# Minibinder rounds against a Leptolyngbyaceae transposase

Arg101 is the target residue to look at first. It puts a positive charge on a helical face that also offers Leu90, Met94, Leu98, Leu108 and Ile109, so a binder here has to deal with grease and charge together. A second helix, near the target's N-terminus, adds Ile2, Ser5, Glu9 and Arg12. The target is a transposase, a member of the enzyme family that moves DNA segments within genomes; the sequence may be one domain of it.

Target sequence: MINSSLEAERLRLQQLEDTIRASGRVALAKCWLTESHETKNFKTYTYIRLVTEKENGKTTSPSLGRPGSSRHREWQAAIARREALNEIALQAAMLQELMRRQENKQGLIDKALQLGSIESSTRQQRSEGDVCDRDTTPDI

The binder is a 63-residue minibinder with four helices. The model does not settle on a placement for the starting design, so its side chains have no assigned contacts.

Starting design: SFFDFLKNMSEGEQFHLLLFLFFELREQGKKEEAEEVKEYIEKSSSPAANRIFNRLLRYFEQQ

Modelled complex:
Amino acid sequence: MINSSLEAERLRLQQLEDTIRASGRVALAKCWLTESHETKNFKTYTYIRLVTEKENGKTTSPSLGRPGSSRHREWQAAIARREALNEIALQAAMLQELMRRQENKQGLIDKALQLGSIESSTRQQRSEGDVCDRDTTPDI
Amino acid sequence: SFFDFLKNMSEGEQFHLLLFLFFELREQGKKEEAEEVKEYIEKSSSPAANRIFNRLLRYFEQQ
């Protein structure tokens, strides 16, 4: 039921986090990759730069070399790991709250069903005609 | 009304209630009500919440 599904997803997220952290470096916050173009000897070259925002709001942008360099690929992977871990943390926090509320779910469900039953009865009186017109066309 | 009740809840509280309500309606065989709740979840919840919802649907259907 939903309890076993919640626990299965919790375990999946934990295993995924562990796998990602074990696979390599994780980029710190406030850094990103960008391209820069430099003209040298009448030719334009593309370089990858690591833009880092310092605590004082100032930025640095050292070069990581040409697109596809080992440094570029290493940082690309480190940033991807960071973004994946941020998403996992968001989903884990939401899942943990769902699991915490699970003990009170019957009370909340009963209240919502009571409120929904009042509106559903009104809609069912109207919708029964509509549903019959739409869903039972073969009887025509 | 039920929707007025929802307005007084935070997004996280709404998602938790709607999620549990959806699965309860499914177990009671109230398909039209469950589909209405599902559509509300899909429209009102963040992408992250919807990814969790879709995962739970998948686990439920595999059982």
């Amino acid at each position: 039921m939903i309890n076993s599904s919640l626990e299965a997803e919790r375990l999946r997220l934990q295993q995924l986090e562990d796998t990602i952290r074990a696979s390599g470096r994780v980029a710190l916050a406030k850094c990103w990759l960008t391209e820069s173009h430099e003209t040298k000897n009448f030719k334009t070259y593309t370089y990858i730069r690591l833009v880092t925002e310092k605590e004082n709001g100032k930025t640095t942008s050292p070069s990581l070399g040409r697109p596809g360099s080992s440094r570029h690929r290493e940082w690309q992977a480190a940033i991807a790991r960071r973004e994946a871990l941020n998403e996992i943390a968001l989903q884990a926090a939401m899942l943990q709250e769902l699991m915490r509320r699970q003990e009170n779910k019957q009370g909340l469900i009963d209240k919502a069903l009571q409120l929904g039953s009042i509106e559903s009865s009104t809609r069912q009186q109207r919708s029964e005609g509509d549903v019959c017109d739409r869903d039972t066309t073969p009887d025509i | 009304s039920f929707f007025d009740f929802l307005k007084n809840m935070s997004e996280g509280e709404q998602f938790h209630l709607l999620l549990f309500l959806f699965f309860e309606l499914r177990e009671q065989g109230k398909k039209e009500e469950a589909e209405e709740v599902k559509e509300y979840i899909e429209k009102s919840s963040s992408p992250a919440a919807n990814r969790i919802f879709n995962r739970l649907l998948r686990y439920f259907e595999q059982q």

All structures and binding outcomes on this page are computed by a structure prediction model; none has been measured in a laboratory. In each round, substitutions are made on the parent, the best design so far.

Round 1. F2M/L19D changes helix 1 and helix 2 of the binder. The variant scores below the parent, so the starting design stays. Neither the old side chains nor the new ones have a trusted position against the target, so the contacts cannot explain the drop. Met2 keeps a greasy character, while Asp19 swaps a greasy side chain for a negative charge, but the round does not separate the two.

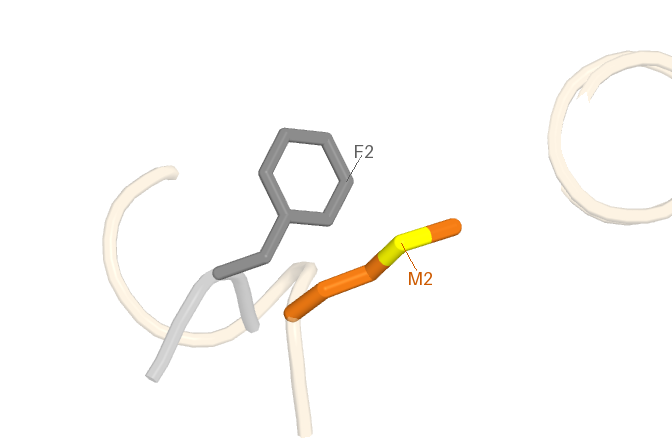
Close-up of F2M, old side chain gray and new one orange, with the old binder laid onto the new pose and no target residue (blue) close enough to be drawn. Throughout, dashed lines are the polar contacts of just the one model drawn; the description keeps to bonds found in a majority of the models.

Round 2. A48I/R55N alters two positions on the binder's helix 4. The modelled interface improves, and the pair becomes the new parent. The binder now has a definite predicted placement: Ile48 lies against the target's Leu90, Gln91 and Met94, and Asn55 hydrogen-bonds to the target's Glu9. The larger greasy side chain at 48 probably suits Leu90 and Met94. With no reliable earlier contacts to compare, the share of each substitution stays open.

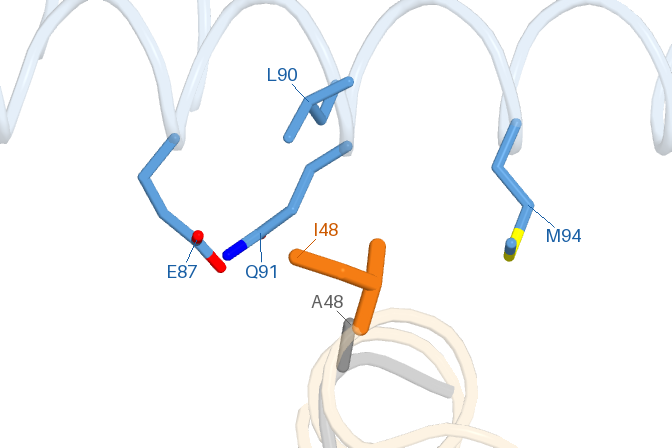
Close-up of A48I with the target's Glu87, Leu90, Gln91 and Met94.

Round 3. H16Y/Y59N touches helix 2 and helix 4. The variant is expected to be a stronger binder than the parent, and it is carried forward. Tyr16 keeps His16's contacts with the target's Glu97, Leu98 and Arg101 but loses a hydrogen bond to Arg101. Asn59 gives up Tyr59's hydrogen bond to the target's Glu9 and makes one to the backbone of Ser5 instead. Nearby, the binder's Glu13 gains a salt bridge with the target's Arg101, a pairing of opposite charges that may contribute, while Phe15 loses its contact with Leu98.

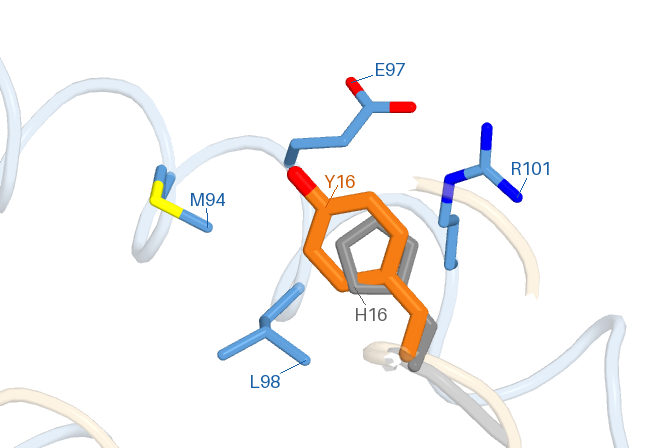
Close-up of H16Y with the target's Met94, Glu97, Leu98 and Arg101.

Round 4. I48S/R51N/I52V makes three changes along helix 4. It scores above the parent and replaces it. Ser48 trades Ile48's contacts with the target's Gln91 and Met94 for a hydrogen bond to Glu87, keeping Leu90. Asn51 gives up Arg51's salt bridge with Glu87 and has only a marginal contact with Gln91. Val52 holds on to Gln91 and Met94. Elsewhere the binder's Leu56 reaches the target's Leu95, and its Arg58 no longer sits close to Arg12; easing that repulsion between like charges may help offset the lost salt bridge.

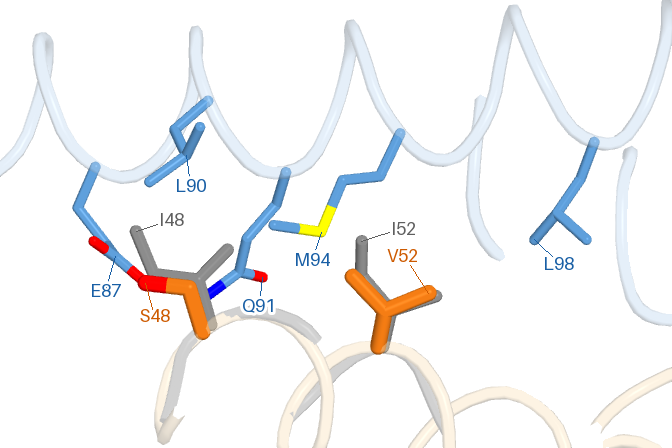
Close-up of I48S and I52V, with the old binder laid onto the new pose and the target's Glu87, Leu90, Gln91, Met94 and Leu98.

Round 5. F2I/F5L trims two aromatic side chains on helix 1. The result is level with the parent, which stays. In the parent, Phe2 touches the target's Ala112 and Leu115, and Phe5 touches Lys111 and Leu115. Ile2 and Leu5 each keep only Leu115. The replacements are smaller but still greasy, which may be why the modelled cost is negligible; the binder's Phe60 also picks up the target's Met1.

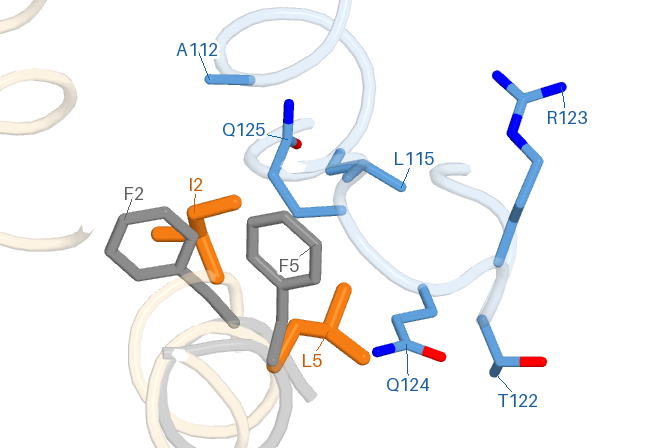
Close-up of F2I and F5L, with the old binder laid onto the new pose and target residues including Ala112, Leu115 and Arg123.

Round 6. E24K/K31Y changes helix 2 and helix 3. By the model, this variant is less likely to bind than the parent, which is retained. Lys24 still rests on the target's Ile109, as Glu24 did, and position 31 has no stable target contact before or after. The visible losses are elsewhere in the binder: Phe20 from the target's Lys105, Leu21 from Ala112 and Glu27 from Met1. Reversing the charge at 24 may be unhelpful near a basic residue such as Lys105, but the round does not isolate it.

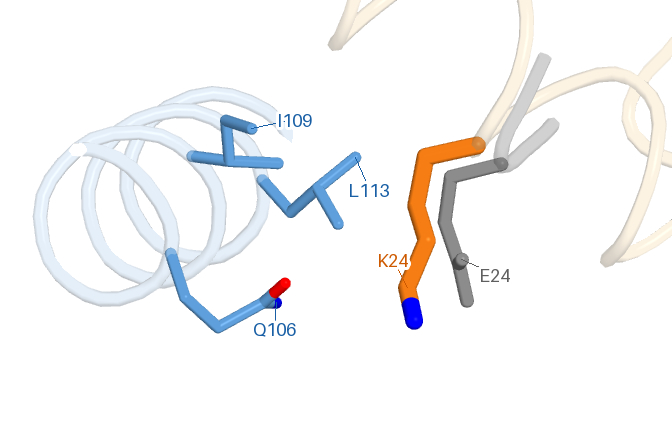
Close-up of E24K with the target's Gln106, Ile109 and Leu113.

Round 7. F5L/F20R returns to helix 1 and adds a change on helix 2. The modelled interface deteriorates, and the parent stays. Phe20 spans the target's Ile2, Leu98, Arg101, Gln102, Lys105 and Ile109; Arg20 keeps only Leu98 and Gln102, with a hydrogen bond to the backbone of Gln102. Leu5 loses the contacts Phe5 had with Lys111 and Leu115. Placing a positive charge near Arg101 and Lys105 is a likely problem, though the change at 5 may contribute.

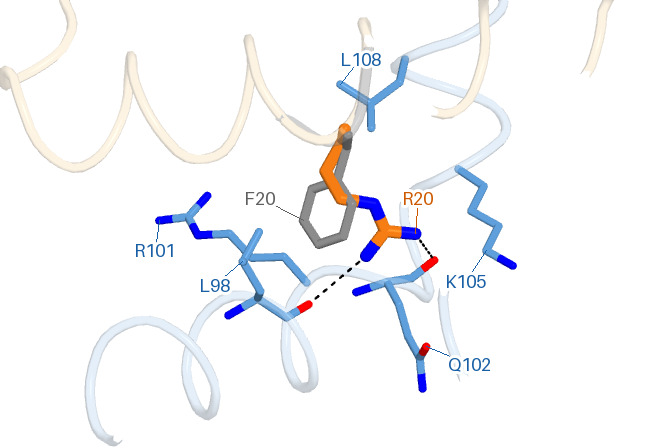
Close-up of F20R, with the old binder laid onto the new pose and the target's Leu98, Arg101, Gln102, Lys105 and Leu108.

Round 8. L17K/A49V changes helix 2 and helix 4. It scores below the parent and is not kept. Leu17 touches the target's Leu108, whereas Lys17 finds no stable partner; a charged side chain is probably a poor substitute beside that greasy residue. Val49 keeps Ala49's contact with the target's Met94. The whole placement also shifts, with Phe15 gaining Leu98 while Phe2, Phe5 and Tyr16 lose contacts, so the effects cannot be divided cleanly.

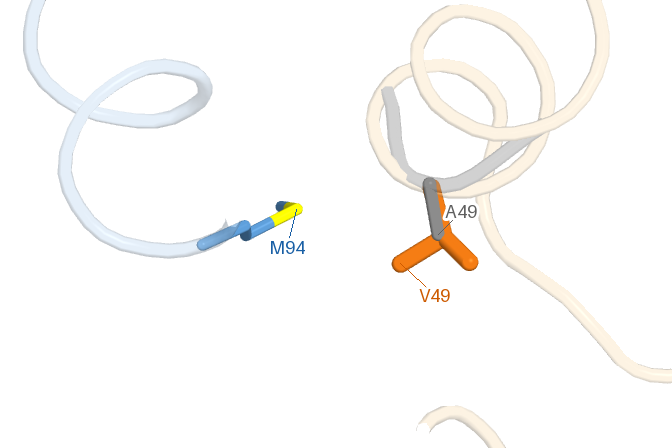
Close-up of A49V, with the old binder laid onto the new pose and the target's Met94.

Round 9. E24K/Q63S pairs a charge reversal on helix 2 with a shorter side chain in the C-terminal loop. The variant is expected to be a weaker binder, and the parent remains. Lys24 leaves the target's Ile109 for a faint contact with Gln106. Ser63 loses Gln63's hydrogen bond to the target's Ser4, perhaps because it is shorter, and only grazes Met1. The binder's Arg58 also comes close to the target's Arg12 again. Either substitution could account for the result.

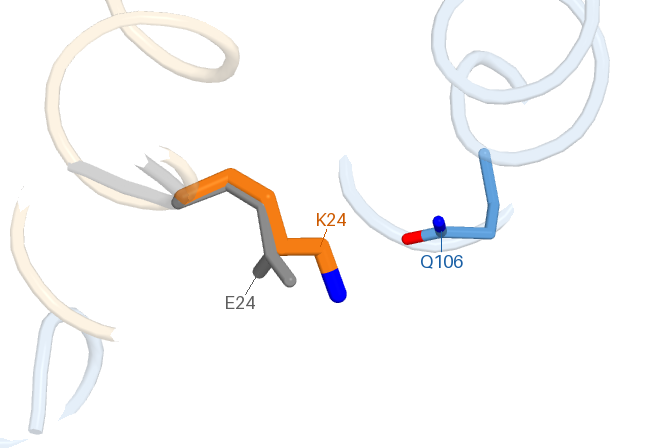
Close-up of E24K, with the old binder laid onto the new pose and the target's Gln106.

Round 10. N55L/F60R works on helix 4. The variant scores far below the parent, which stays. The parent's Asn55 hydrogen-bonds to the target's Glu9, and the backbone of Phe60 hydrogen-bonds to Ser5. In the variant neither position has a dependable placement. Leu55 cannot offer its side chain for a hydrogen bond to Glu9, a plausible part of the loss, but Arg60 arrives at the same time and may matter as much.

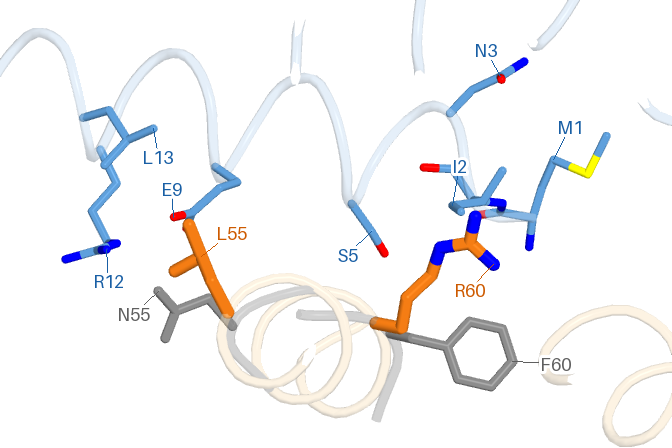
Close-up of N55L and F60R, with the variant laid onto the earlier design's pose and target residues including Ile2, Ser5, Glu9 and Arg12.

Round 11. N55D/N59T swaps two asparagines on helix 4. The modelled interface deteriorates sharply, and the parent is kept. Asn55 had its hydrogen bond to the target's Glu9, and Asn59 had one to the backbone of Ser5; the model no longer places either position reliably. Asp55 would bring a negative charge towards the negative Glu9, a likely source of trouble, though the effect of Thr59 is not separated from it.

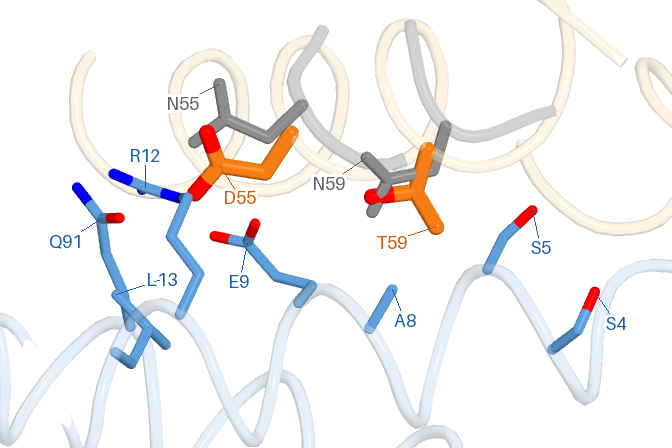
Close-up of N59T and N55D, with the variant laid onto the earlier design's pose and target residues including Ser5, Ala8, Glu9 and Arg12.

Round 12. Y16Q/L17Y changes neighbouring residues on helix 2. The variant scores about level with the parent, so nothing is carried forward. Gln16 loses Tyr16's contacts with the target's Met94 and Glu97 but gains a hydrogen bond to Arg101. Tyr17 keeps Leu108, adds Ala112 and hydrogen-bonds to that residue's backbone. The binder's Phe2 loses Ala112. The new polar contacts may roughly balance the packing that disappears.

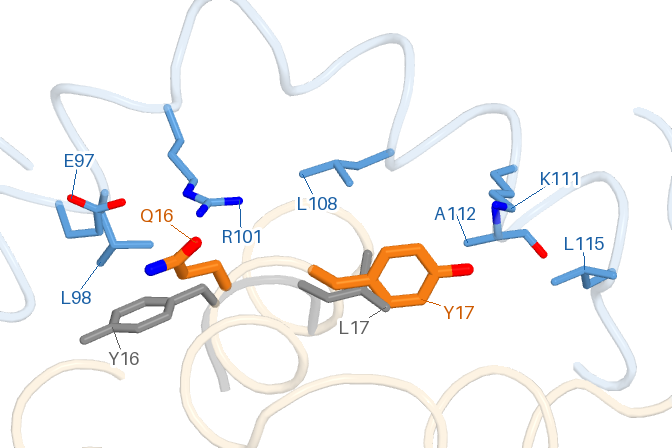
Close-up of Y16Q and L17Y with target residues including Glu97, Leu98, Arg101, Leu108 and Ala112.

Round 13. L19T/A49I changes helix 2 and helix 4. There is no meaningful difference from the parent, which stays. Thr19 keeps Leu19's contact with the target's Leu98, and Ile49 keeps Ala49's contact with Met94. Around them, Phe15 gains Leu98 and Asn51 gains a hydrogen bond to Gln91, while Ser48 loses Leu90 and Val52 loses Met94. Contacts won and lost look roughly balanced, in line with the level result.

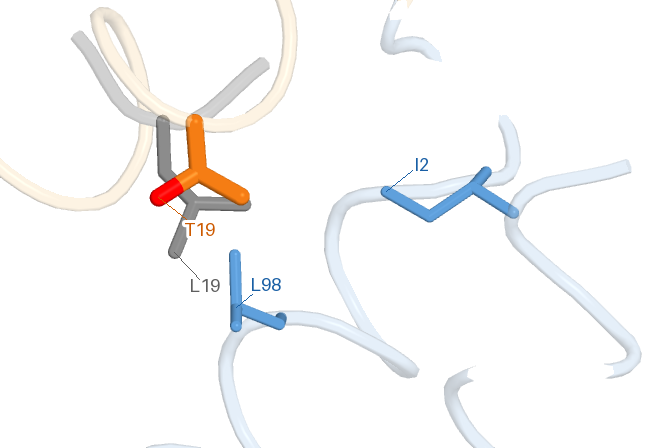
Close-up of L19T with the target's Ile2 and Leu98.

Round 14. E13K/Y16Q/L19M makes three changes on helix 2. By the model, the variant is less likely to bind, and the parent holds its place. Glu13's salt bridge with the target's Arg101 disappears, and Lys13 has no stable contact. Gln16 again exchanges Met94 and Glu97 for a hydrogen bond to Arg101, and Met19 stays on Leu98. Replacing a negative charge with a positive one near Arg101 is a reasonable suspect, but the three substitutions are not separated.

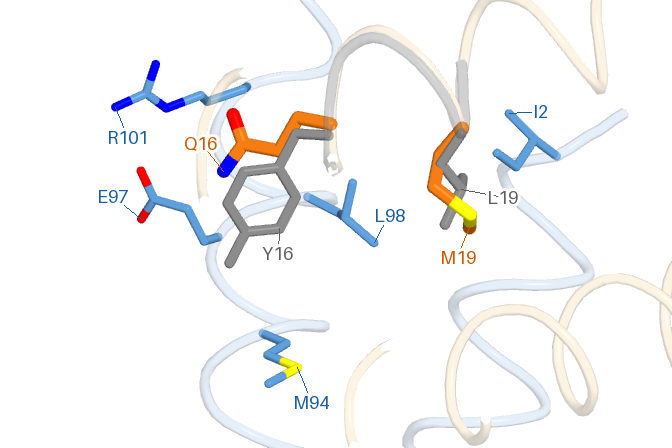
Close-up of Y16Q and L19M with the target's Ile2, Met94, Glu97, Leu98 and Arg101.

Round 15. F2Y/F23M/N59K spreads across helices 1, 2 and 4. It scores below the parent and is set aside. Tyr2 leaves the target's Ala112 and Leu115 for Ile118, and Met23 has only a weak contact with Ile2, where Phe23 packed. Lys59 forms a salt bridge with the target's Glu9 but loses Asn59's hydrogen bond to the Ser5 backbone. It also sits close to Arg12, and that like charge may offset the new pairing.

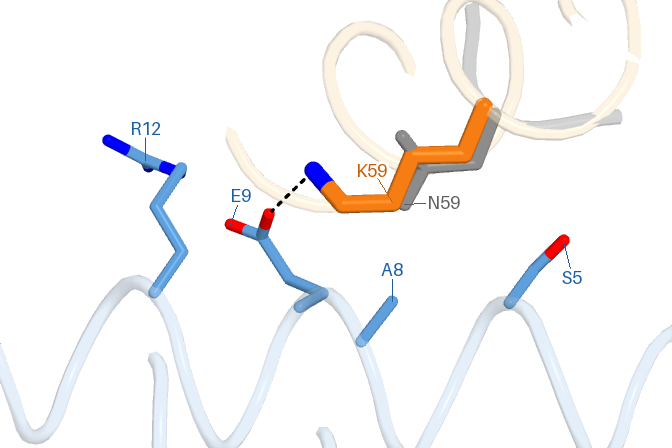
Close-up of N59K, with the old binder laid onto the new pose and the target's Ser5, Ala8, Glu9 and Arg12.

Round 16. F20E/N59Q changes helix 2 and helix 4. The variant comes out about even with the parent, which stays. Glu20 gives up most of Phe20's broad packing, keeping only the target's Arg101, now through a salt bridge. Gln59 exchanges the hydrogen bond to the Ser5 backbone for one to Glu9. The placement shifts, and Phe2, Phe5 and Leu17 each lose a contact. The opposite charges of Glu20 and Arg101 may compensate for some of the lost packing.

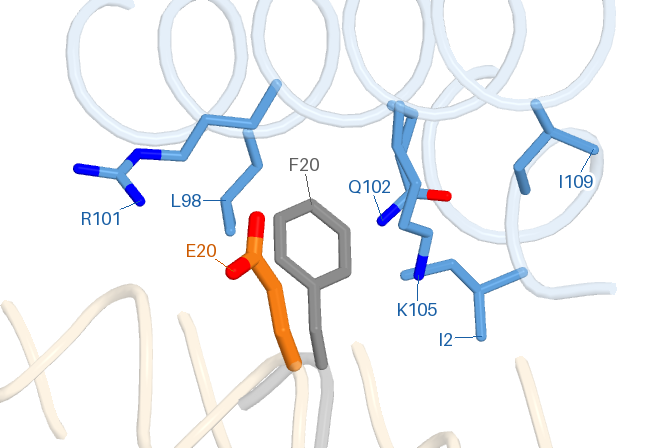
Close-up of F20E with target residues including Ile2, Leu98, Arg101, Gln102 and Lys105.

Round 17. Y16D/L19T changes two helix 2 positions. The modelled interface improves, and the variant becomes the new parent. Asp16 loses Tyr16's contacts with the target's Met94 and Glu97 but stays on Leu98 and forms a salt bridge with Arg101; that pairing of opposite charges is a likely contributor. Thr19 remains on Leu98. Elsewhere Phe5 gains Leu108, Leu25 gains Leu113 and Ser48 gains Met94. The two substitutions are not tested apart.

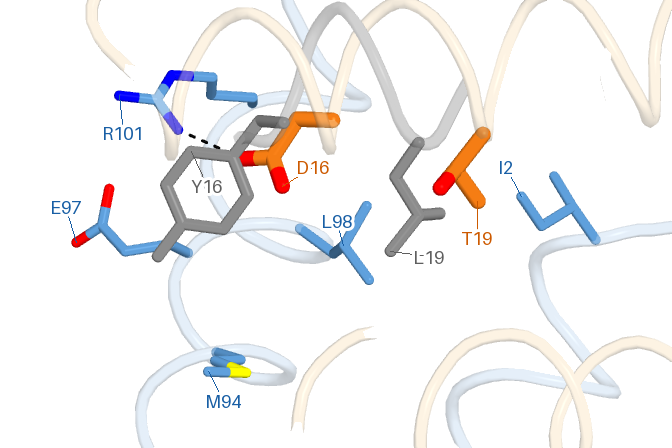
Close-up of Y16D and L19T with the target's Ile2, Met94, Glu97, Leu98 and Arg101.

The round 17 design is the overall best. It scores far above the starting design, and its interface is predicted with confidence. It differs from the start by H16D, L19T, A48S, R51N, I52V, R55N and Y59N.

Final design: SFFDFLKNMSEGEQFDLLTFLFFELREQGKKEEAEEVKEYIEKSSSPSANNVFNNLLRNFEQQ

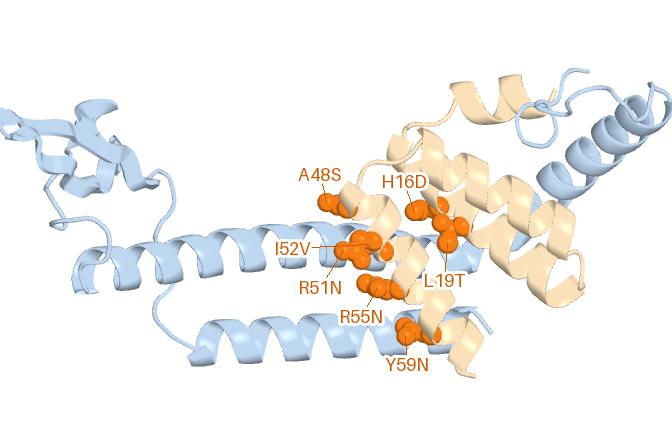
The whole final complex, with the target in pale blue, the binder in pale orange and the side chains that differ from the start as orange spheres.

## What this target wants from a binder

The predictions favor a greasy core with well-placed polar contacts around it. On the binder's helix 2, Phe20 covers the most ground, from the target's Ile2 to Ile109. Glu is tolerated there alongside N59Q, whereas Arg accompanies a loss. Position 17 needs a side chain that can rest on Leu108: Leu serves, Tyr holds level in company, and Lys looks unfavorable. On helix 1, positions 2 and 5 suit greasy side chains, with no firm case that they must be aromatic.

Around the target's Arg101, the predictions favor negative charge. Asp16 supplies it in the final design, with Glu13 packed alongside; Lys at 13 is best avoided. Position 19 accepts Thr or Leu against Leu98. Lys at 24 falls short in both of its trials, each time with a partner substitution.

On helix 4, Asn55 is the choice to protect, because both replacements tried, Leu and Asp, come with large predicted losses, though never alone. Asn59 reaches the backbone of the target's Ser5; Gln is tolerated in company, while Thr and Lys appear only in weaker variants. Ser48 can bond to Glu87, and Val52 keeps a greasy contact with Met94. Above all, the predictions advise against adding positive charge near Arg12, Arg101 and Lys105, or negative charge facing Glu9.